Biochemist: The target is a ubiquinol-cytochrome c chaperone domain-containing protein from Candidatus Pelagibacteraceae, possibly just one domain of it: MNIENLYNKTLKDSRNPNIFKNYLSDDLSNKLLLFLIFLSKIFNNMSRNDKNYQIFFDYIFNRIETDLRELGYGDMSVNKKMKIIVTKFYSILIDFKKYSNLTTIQKTDILMKYFSKIEKKDDFIEFLNKYFAVDNVEYNDI

The starting design is a 63-residue minibinder: MSEKEEVVEELIEIAVIHKDRLKKYFKDLKEIKAVIKEVARQALKILGYSDEEIEEVLKEHFD

Backbone model:
């Protein structure tokens, strides 16, 4: 799989209008968090010995830095934001590592950690259950 | 290896893999370790471990 295509597909999935119509407020913070959650599925299904793990990670965070600069943020502000974003991503990676094995209470606790308000919470959890249940054979080819 | 140890060791491994990028955003290794320790603490709370169980595993790996 091409790294750019994988990034763009994951970004498109995280920007699905139905999610922001039904479950989450349509703002930049929620869009970024959902994107990081979907990315965590990819990384949690990769071997850490795969050279593409570090390459894809660096690609993602270079793209996010570029996007922030295009929004007009200066170097110090971008660096401060990236520290926060990387910290959140590590938290997401571990929280979502075995998502399918978590209880509904644990899933709720994790989602409320990241999203201050979720509409139709049970339906959103079911949507995420289906998202994380999808076979990742395609990702193993990276 | 216990679930608590797996959480902590995985976070440390991820940080080591990406150390050059982390050095871009963080002041030093001490700051990185403090952040990773806090990420681990919060993840273990969600998994239902007591404060005592959490501090024991964190002390073993970060002290």
């Amino acid at each position: 799989m091409n790294i750019e295509n994988l990034y763009n597909k994951t970004l498109k999935d995280s920007r699905n209008p139905n999610i922001f119509k039904n479950y989450l407020s349509d703002d930049l913070s929620n869009k970024l968090l959902l994107f990081l959650i979907f990315l965590s599925k990819i990384f949690n299904n990769m071997s850490r010995n795969d050279k593409n793990y570090q390459i894809f990670f660096d690609y993602i965070f270079n793209r996010i830095e570029t996007d922030l600069r295009e929004l007009g943020y200066g170097d110090m502000s971008v660096n401060k934001k990236m520290k926060i974003i990387v910290t959140k991503f590590y938290s997401i990676l571990i929280d979502f590592k075995k998502y399918s094995n978590l209880t509904t209470i644990q899933k709720t606790d994790i989602l409320m950690k990241y999203f201050s308000k979720i509409e139709k919470k049970d339906d959103f959890i079911e949507f995420l259950n289906k998202y994380f249940a999808v076979d990742n054979v395609e990702y193993n080819d990276i | 290896m216990s679930e608590k140890e797996e959480v902590v060791e995985e976070l440390i491994e991820i940080a080591v893999i990406h150390k050059d990028r982390l050095k871009k955003y963080f002041k030093d290794l001490k700051e990185i370790k403090a952040v990773i320790k806090e990420v681990a603490r919060q993840a273990l709370k969600i998994l239902g471990y007591s404060d005592e169980e959490i501090e024991e595993v964190l002390k073993e790996h970060f002290d």

How does it sit?

Structural biologist: Every structure and effect here is a prediction, with no binding measurements behind it. The binder lays two helices against a mostly helical surface. Helix 1 runs from the target's Lys97 and Arg48, past its Tyr90 and Phe57, to its Asp58 and Glu65. Helix 2 covers the target's Lys83, Thr87, Ser91 and Ile110.

Biochemist: What happens with p.Ile14Leu, p.Leu22Tyr and p.Phe26Leu?

Structural biologist: Computed binding goes down sharply. In helix 1, Ile14 and Leu22 originally touch target Tyr90, while Phe26, in the following loop, meets target Lys83. The variant cannot be placed reliably, so its contacts offer no explanation.

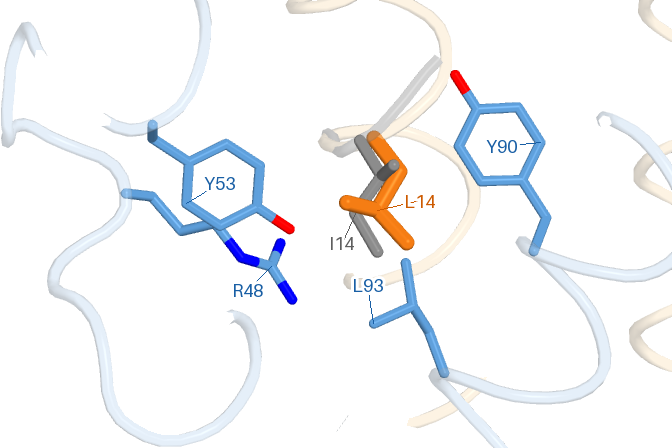
The site of p.Ile14Leu near Arg48, Tyr53, Tyr90 and Leu93, with the old side chain gray, the new one orange and target residues blue. Dashes in these pictures mark polar contacts in a single prediction; the text counts only contacts that most of the models share.

Biochemist: And p.Ile14Arg, with p.Val39Ile and p.Ala43Tyr in helix 2?

Structural biologist: This combination is expected to enhance affinity. Arg14 keeps isoleucine's contacts with target Arg48, Tyr90 and Leu93 and adds hydrogen bonds to target Asn44 and Tyr53, despite positive charges nearby. Ile39 extends to target Tyr90, and Tyr43 lies against target Ile94 and Asp95, which alanine only grazes. Any of these could contribute, and all enter the parent sequence, the best design so far.

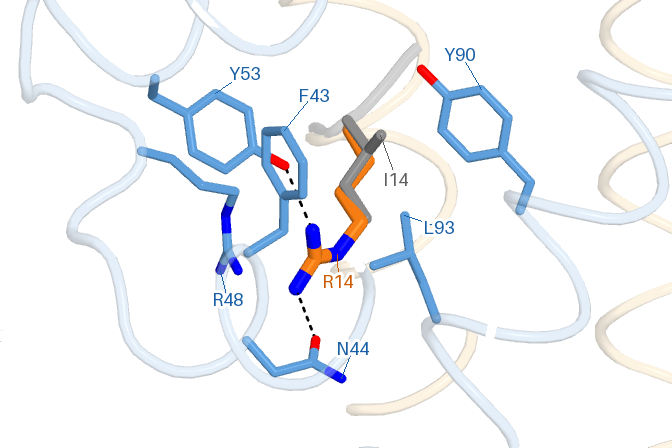
p.Ile14Arg amid target Asn44, Arg48, Tyr53 and Tyr90.

Biochemist: From there, what about p.Tyr25Trp, p.Val35Glu and p.Gln42Leu?

Structural biologist: Computed binding goes down. Trp25, in helix 1, still hydrogen-bonds to target Glu65, but neighboring Arg21 loses its salt bridge there. In helix 2, Glu35 stays against target Thr87, while Leu42 cannot make glutamine's hydrogen bond to target Lys113. The lost polar links may account for the drop.

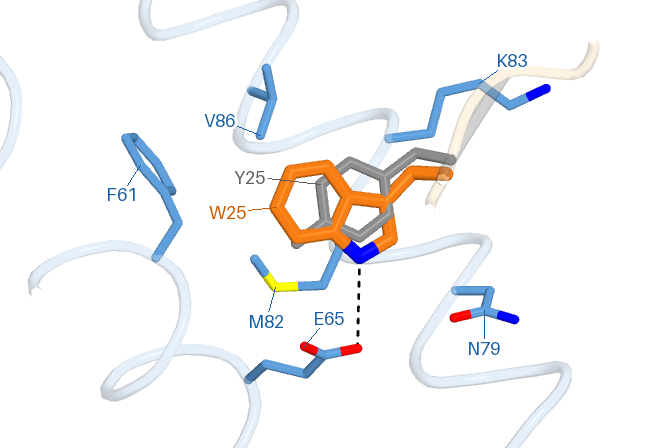
p.Tyr25Trp beside target Phe61, Glu65, Met82 and Val86.

Biochemist: How do p.Glu10Asp, p.Arg21Gln and p.Glu31Asp fare?

Structural biologist: Computed binding holds about level. The shorter acids preserve their salt bridges, Asp10 in helix 1 with target Arg48 and Lys97, and Asp31 in helix 2 with target Lys83. Gln21 gives up the bridges to target Asp58 and Glu65 but still hydrogen-bonds to target Asn62, so charge seems dispensable here. The parent sequence stays.

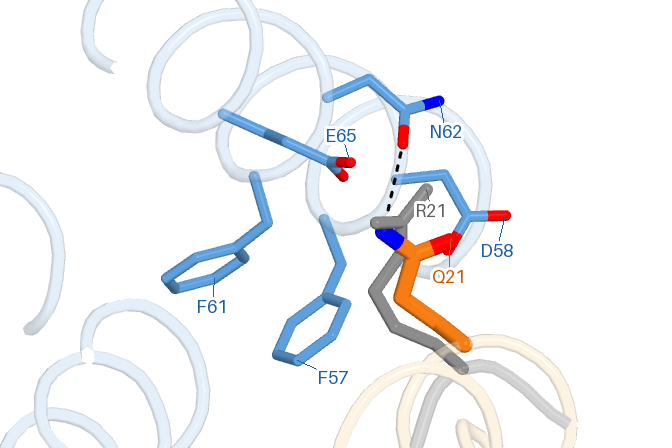
p.Arg21Gln near target Phe57, Asp58, Asn62 and Glu65.

Biochemist: What if p.Glu31Asp comes with p.Val16Glu and p.His18Asn in helix 1?

Structural biologist: Together they are expected to enhance affinity. His18 rests against target Tyr53, Gln54 and Phe57; the smaller Asn18 keeps the Phe57 contact and gains a hydrogen bond to target Tyr90. Position 16 has no lasting target contact either way, and Asp31 retains its salt bridge. The new hydrogen bond is a plausible cause, though its effect is not isolated. All three join the parent sequence.

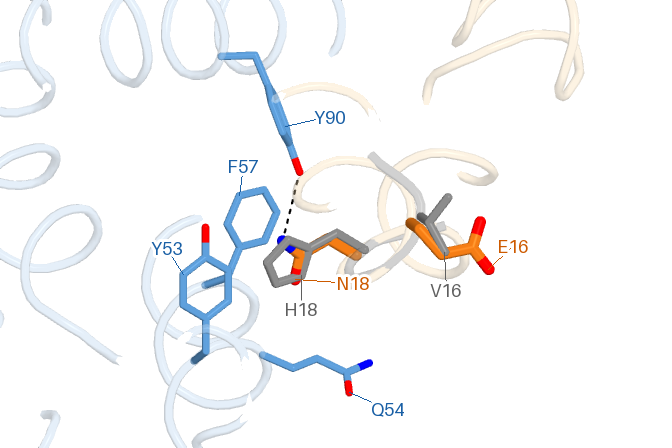
p.His18Asn and p.Val16Glu, with target Tyr53, Gln54, Phe57 and Tyr90.

Biochemist: What do p.Glu6Tyr, p.Asn18Trp and p.Val35Tyr do?

Structural biologist: They are expected to reduce affinity greatly. Trp18 spreads across target Tyr53, Phe57, Tyr90 and Leu93 but loses the hydrogen bond to Tyr90. Tyr35 adds contact with target Lys83, and Tyr6, early in helix 1, finds no steady partner. The added bulk may disturb the fit, since binder Arg14 no longer nestles against target Arg48.

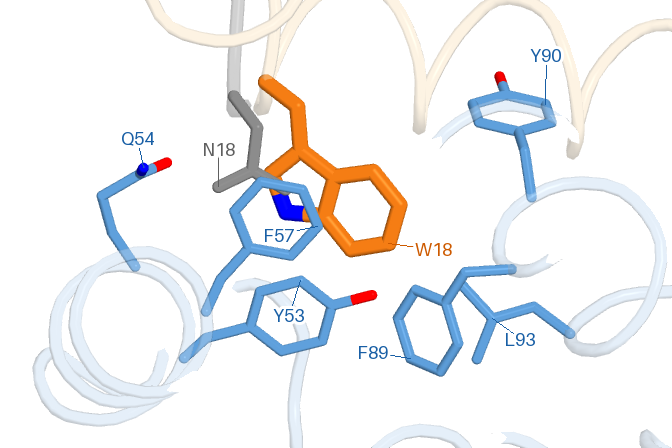
p.Asn18Trp among target Tyr53, Phe57, Tyr90 and Leu93.

Biochemist: And p.Glu10Asp with p.Tyr43Ala and p.His61Tyr?

Structural biologist: Affinity is expected to stay much the same, and none is kept. Asp10 again preserves its salt bridges, and position 61, in helix 3, stays clear of the target. Ala43 only brushes target Ile94 and Asp95, which suggests that the tyrosine contributes little there.

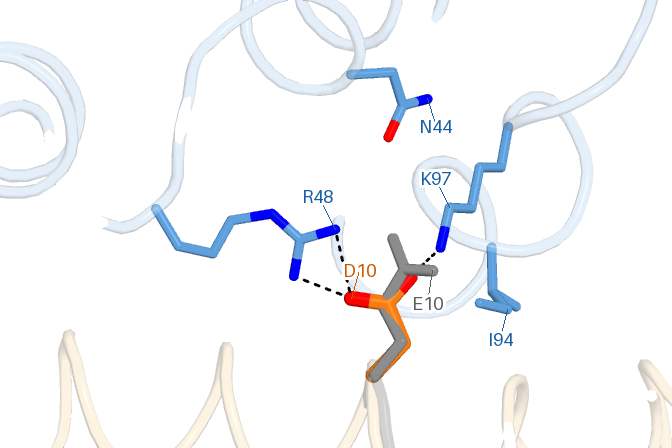
p.Glu10Asp beside target Arg48, Ile94 and Lys97.

Biochemist: What about p.Glu6Lys, p.Arg14Lys and p.Tyr43Trp?

Structural biologist: Computed binding hardly moves, so the parent sequence stands. Lys14 keeps contact with target Tyr53 but loses much of arginine's network, and Lys6 has no stable partner. Trp43 hydrogen-bonds to the backbone of target Ile94, while binder Glu3 picks up a salt bridge to target Lys98. Gains and losses may cancel.

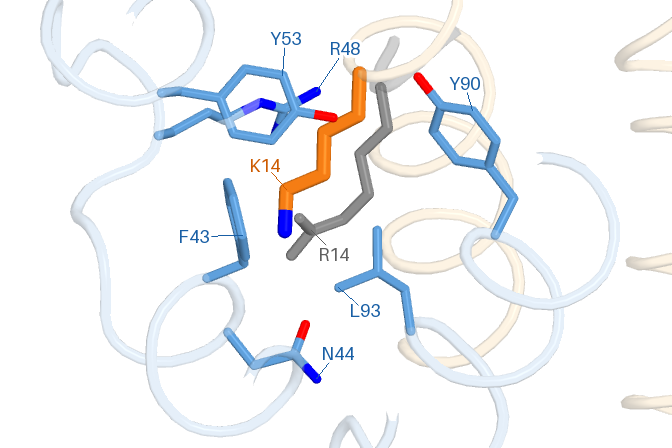
p.Arg14Lys near target Asn44, Arg48, Tyr53 and Tyr90.

Biochemist: Suppose we take p.Asn18Leu, p.Arg21Phe and p.Leu47Ala?

Structural biologist: Computed binding goes down steeply. Leu47, in helix 2, has only marginal contact to lose. The other substitutions remove side chains that hydrogen-bond to target Tyr90 and Asn62. That could matter, but the model finds no dependable arrangement in which to examine it.

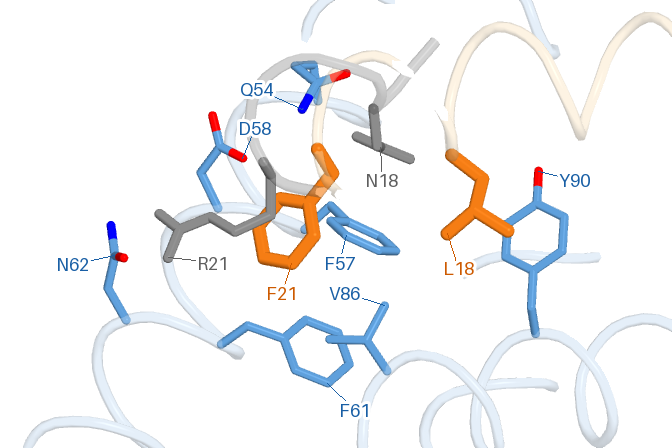
The sites of p.Arg21Phe and p.Asn18Leu, with target Phe57, Asp58, Asn62 and Tyr90.

Biochemist: And p.Asn18Leu alongside p.Arg14Asn and p.Phe26Ile?

Structural biologist: These are expected to reduce affinity substantially. Leu18 touches target Phe57 and Tyr90, but its side chain cannot hydrogen-bond. Asn14 bonds to target Arg48 in place of Asn44 and Tyr53, while Ile26 still meets target Lys83. Binder Arg21 also loses its bridge to target Glu65, so the polar network along helix 1 appears weakened.

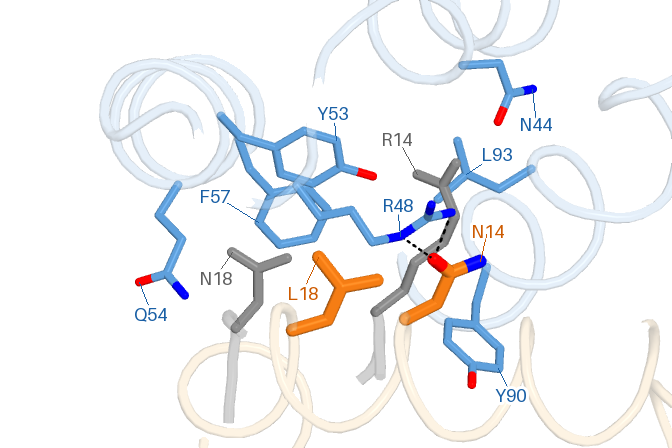
p.Arg14Asn and p.Asn18Leu near target Asn44, Arg48, Phe57 and Tyr90.

Biochemist: What comes of p.Val7Leu, p.Leu11Val and p.Arg21Gly, all in helix 1?

Structural biologist: Computed binding goes down a long way. Leu7 and Val11 both maintain contact with target Ile94. Gly21, however, abandons the salt bridges and hydrogen bonds around target Asp58, Asn62 and Glu65. Unlike glutamine, glycine leaves almost nothing against target Phe57, and it may also loosen the helix.

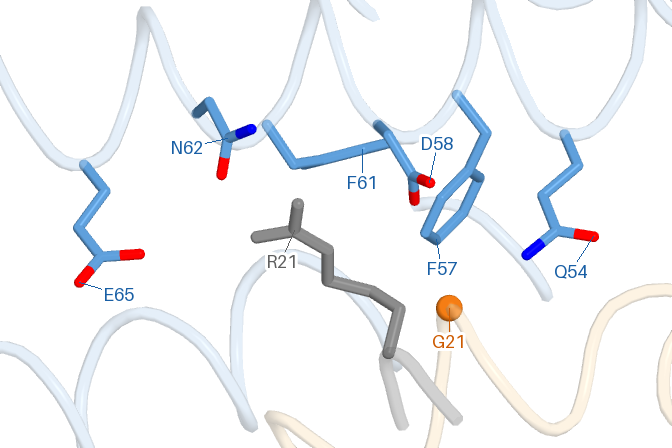
p.Arg21Gly opposite target Phe57, Asp58, Asn62 and Glu65.

Biochemist: How about p.Glu10Tyr, p.Phe26Glu and p.Leu47Tyr?

Structural biologist: The variant is expected to reduce affinity severely. Tyr10 removes the acid that pairs with target Arg48 and Lys97, Glu26 replaces the ring beside target Lys83, and Tyr47 adds bulk near target Leu102. No trustworthy placement emerges, so the cause remains open.

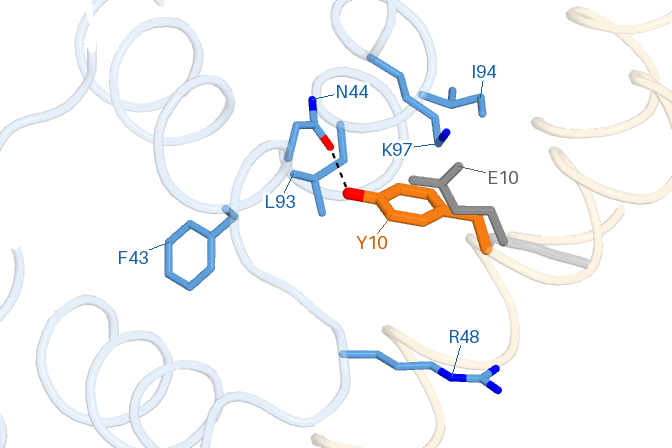
The site of p.Glu10Tyr, with target Arg48, Ile94 and Lys97.

Biochemist: And p.Asn18Phe, p.Phe26Leu and p.Ile46Leu?

Structural biologist: Computed binding goes down heavily. Leu26 retains contact with target Lys83, and Leu46, in helix 2, with target Gln106, Asp109 and Ile110. Phe18 reaches target Tyr53 and Leu93 but forfeits the hydrogen bond to target Tyr90. With the tryptophan and leucine variants, this suggests that position 18 dislikes hydrophobic bulk, although other substitutions accompany each.

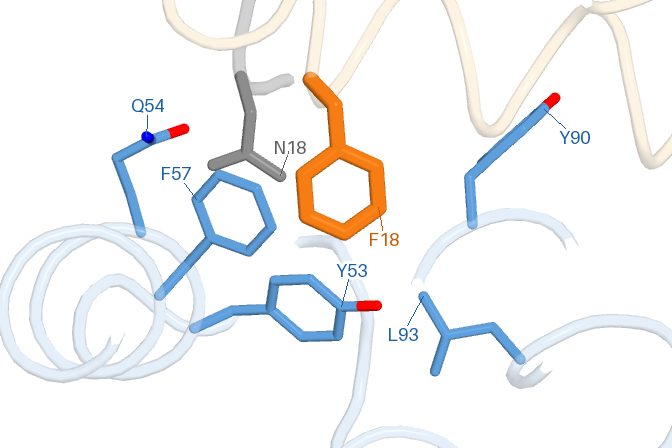
p.Asn18Phe among target Tyr53, Phe57, Tyr90 and Leu93.

Biochemist: What follows from p.Glu13Asp, p.Asp31Glu and p.Ile46Thr?

Structural biologist: Computed binding is essentially unchanged, and the parent sequence remains. Asp13, in helix 1, still pairs with target Arg48, as Glu31 does with target Lys83. Thr46 lets go of the target's Ile110 patch, which therefore looks peripheral. Binder Asn18 also loses its hydrogen bond to target Tyr90, so that bond alone cannot explain the pattern at position 18.

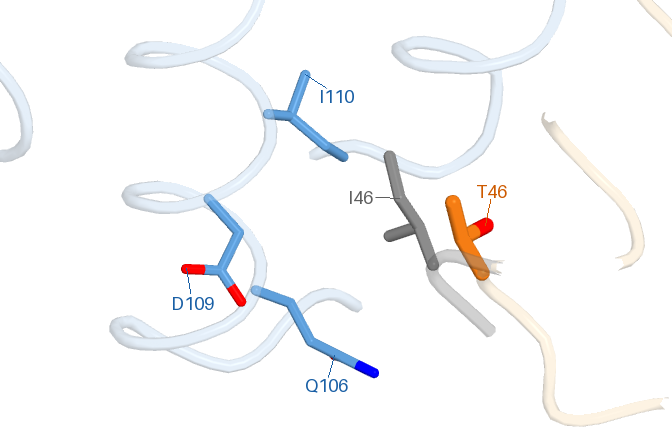
p.Ile46Thr opposite target Gln106, Asp109 and Ile110.

Biochemist: What about p.Leu11Val with p.Ala15Ile and p.Lys24Met, along helix 1?

Structural biologist: They are expected to reduce affinity markedly. Val11 stays on target Ile94, Ile15 presses against target Tyr90 where alanine scarcely reaches, and Met24 loses lysine's salt bridge to target Glu65. Crowding, the missing charge or valine's weaker taste for helices could each contribute.

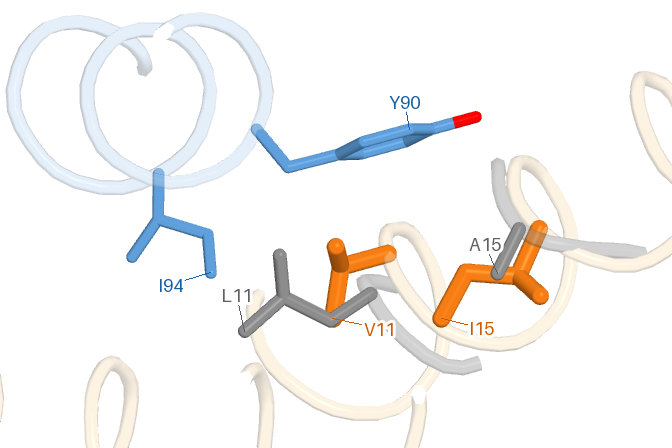
p.Leu11Val and p.Ala15Ile beside target Tyr90 and Ile94.

Biochemist: And p.Glu6Phe, p.Ala15Leu and p.Ile17His in the same helix?

Structural biologist: Here computed binding goes down. Phe6 makes no persistent contact, and Leu15, like alanine, only skims target Tyr90. His17 keeps isoleucine's contacts with target Arg48 and Tyr53 and adds a hydrogen bond to the Arg48 backbone. These contacts do not explain the decline.

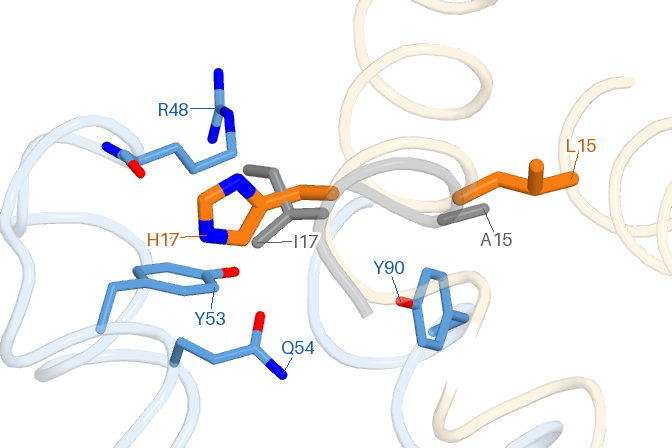
p.Ile17His and p.Ala15Leu, with target Arg48, Tyr53, Gln54 and Tyr90.

Biochemist: How do p.Arg14Gln, p.Tyr25Val and p.Asp31Leu compare?

Structural biologist: This set is expected to reduce affinity. Gln14 keeps the hydrogen bond to target Asn44 but loses the one to target Tyr53. Val25 still touches target Lys83 and Val86, yet no longer reaches target Glu65, Asn79 or Met82. Leu31 cannot form the salt bridge to target Lys83, so the cost may be shared.

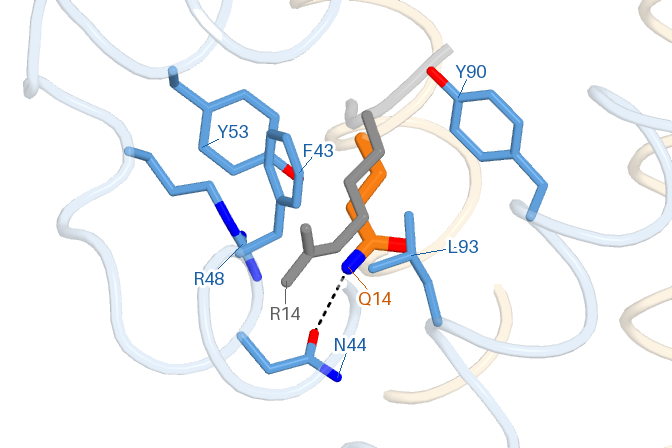
p.Arg14Gln near target Asn44, Arg48, Tyr53 and Tyr90.

Biochemist: What happens with p.Ala15Met, p.Leu22Glu and p.Tyr25Arg?

Structural biologist: Computed binding goes down sharply. Met15 leans on target Tyr90, and Glu22 hydrogen-bonds to it, but probably pays for bringing a charge into leucine's nonpolar spot. Arg25 touches target Met82 and Val86 while losing tyrosine's hydrogen bond to target Glu65.

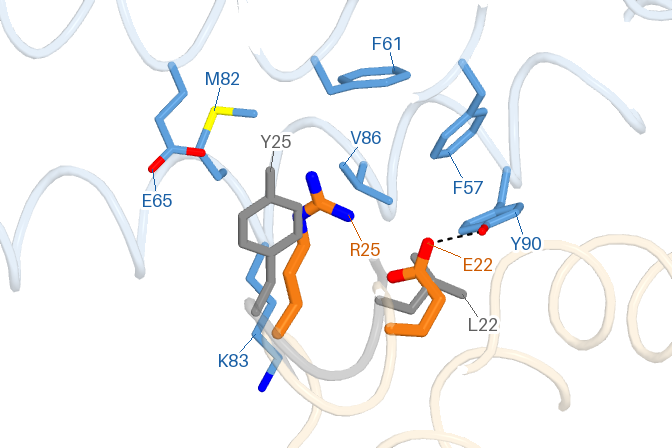
p.Tyr25Arg and p.Leu22Glu near target Glu65, Met82, Val86 and Tyr90.

Biochemist: Which design is best overall?

Structural biologist: The one carrying p.Ile14Arg, p.Val16Glu, p.His18Asn, p.Glu31Asp, p.Val39Ile and p.Ala43Tyr. Its interface is modelled with confidence, and its computed binding is far above that of the starting design: MSEKEEVVEELIERAEINKDRLKKYFKDLKDIKAVIKEIARQYLKILGYSDEEIEEVLKEHFD

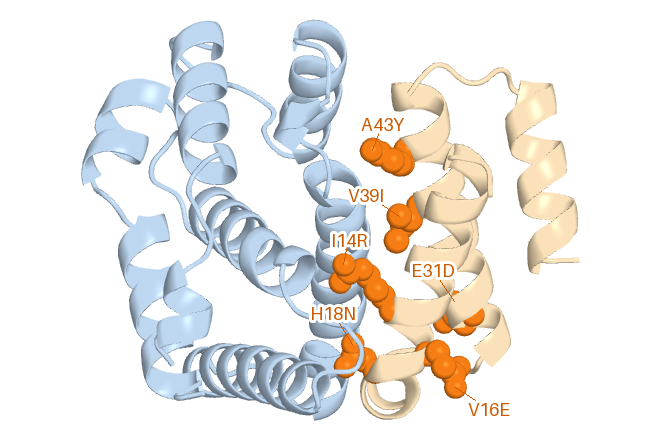
The whole final complex, with the target pale blue, the binder pale orange and side chains that differ from the start as orange spheres.

Biochemist: So what does this target want from a binder?

Structural biologist: The predictions favor nonpolar contact around the target's Tyr90 and Ile94, from binder positions 7, 11, 22, 36 and 39, bordered by polar links. Helix 1 carries most of the interface, doing best with a long basic residue at 14, small polar Asn18, arginine or glutamine at 21, and Tyr25 spanning target Glu65 to Val86. Acids of either length suit binder positions 10, 13 and 31, facing target Arg48, Lys97 and Lys83. Binder positions 43 and 46 appear more forgiving.

Because the substitutions come in groups, the warnings are inferences. On the binder, the predictions favor avoiding enlargement of Ala15, hydrophobic bulk at 18, glycine or phenylalanine at 21, and replacement of Leu22, Tyr25 or Phe26.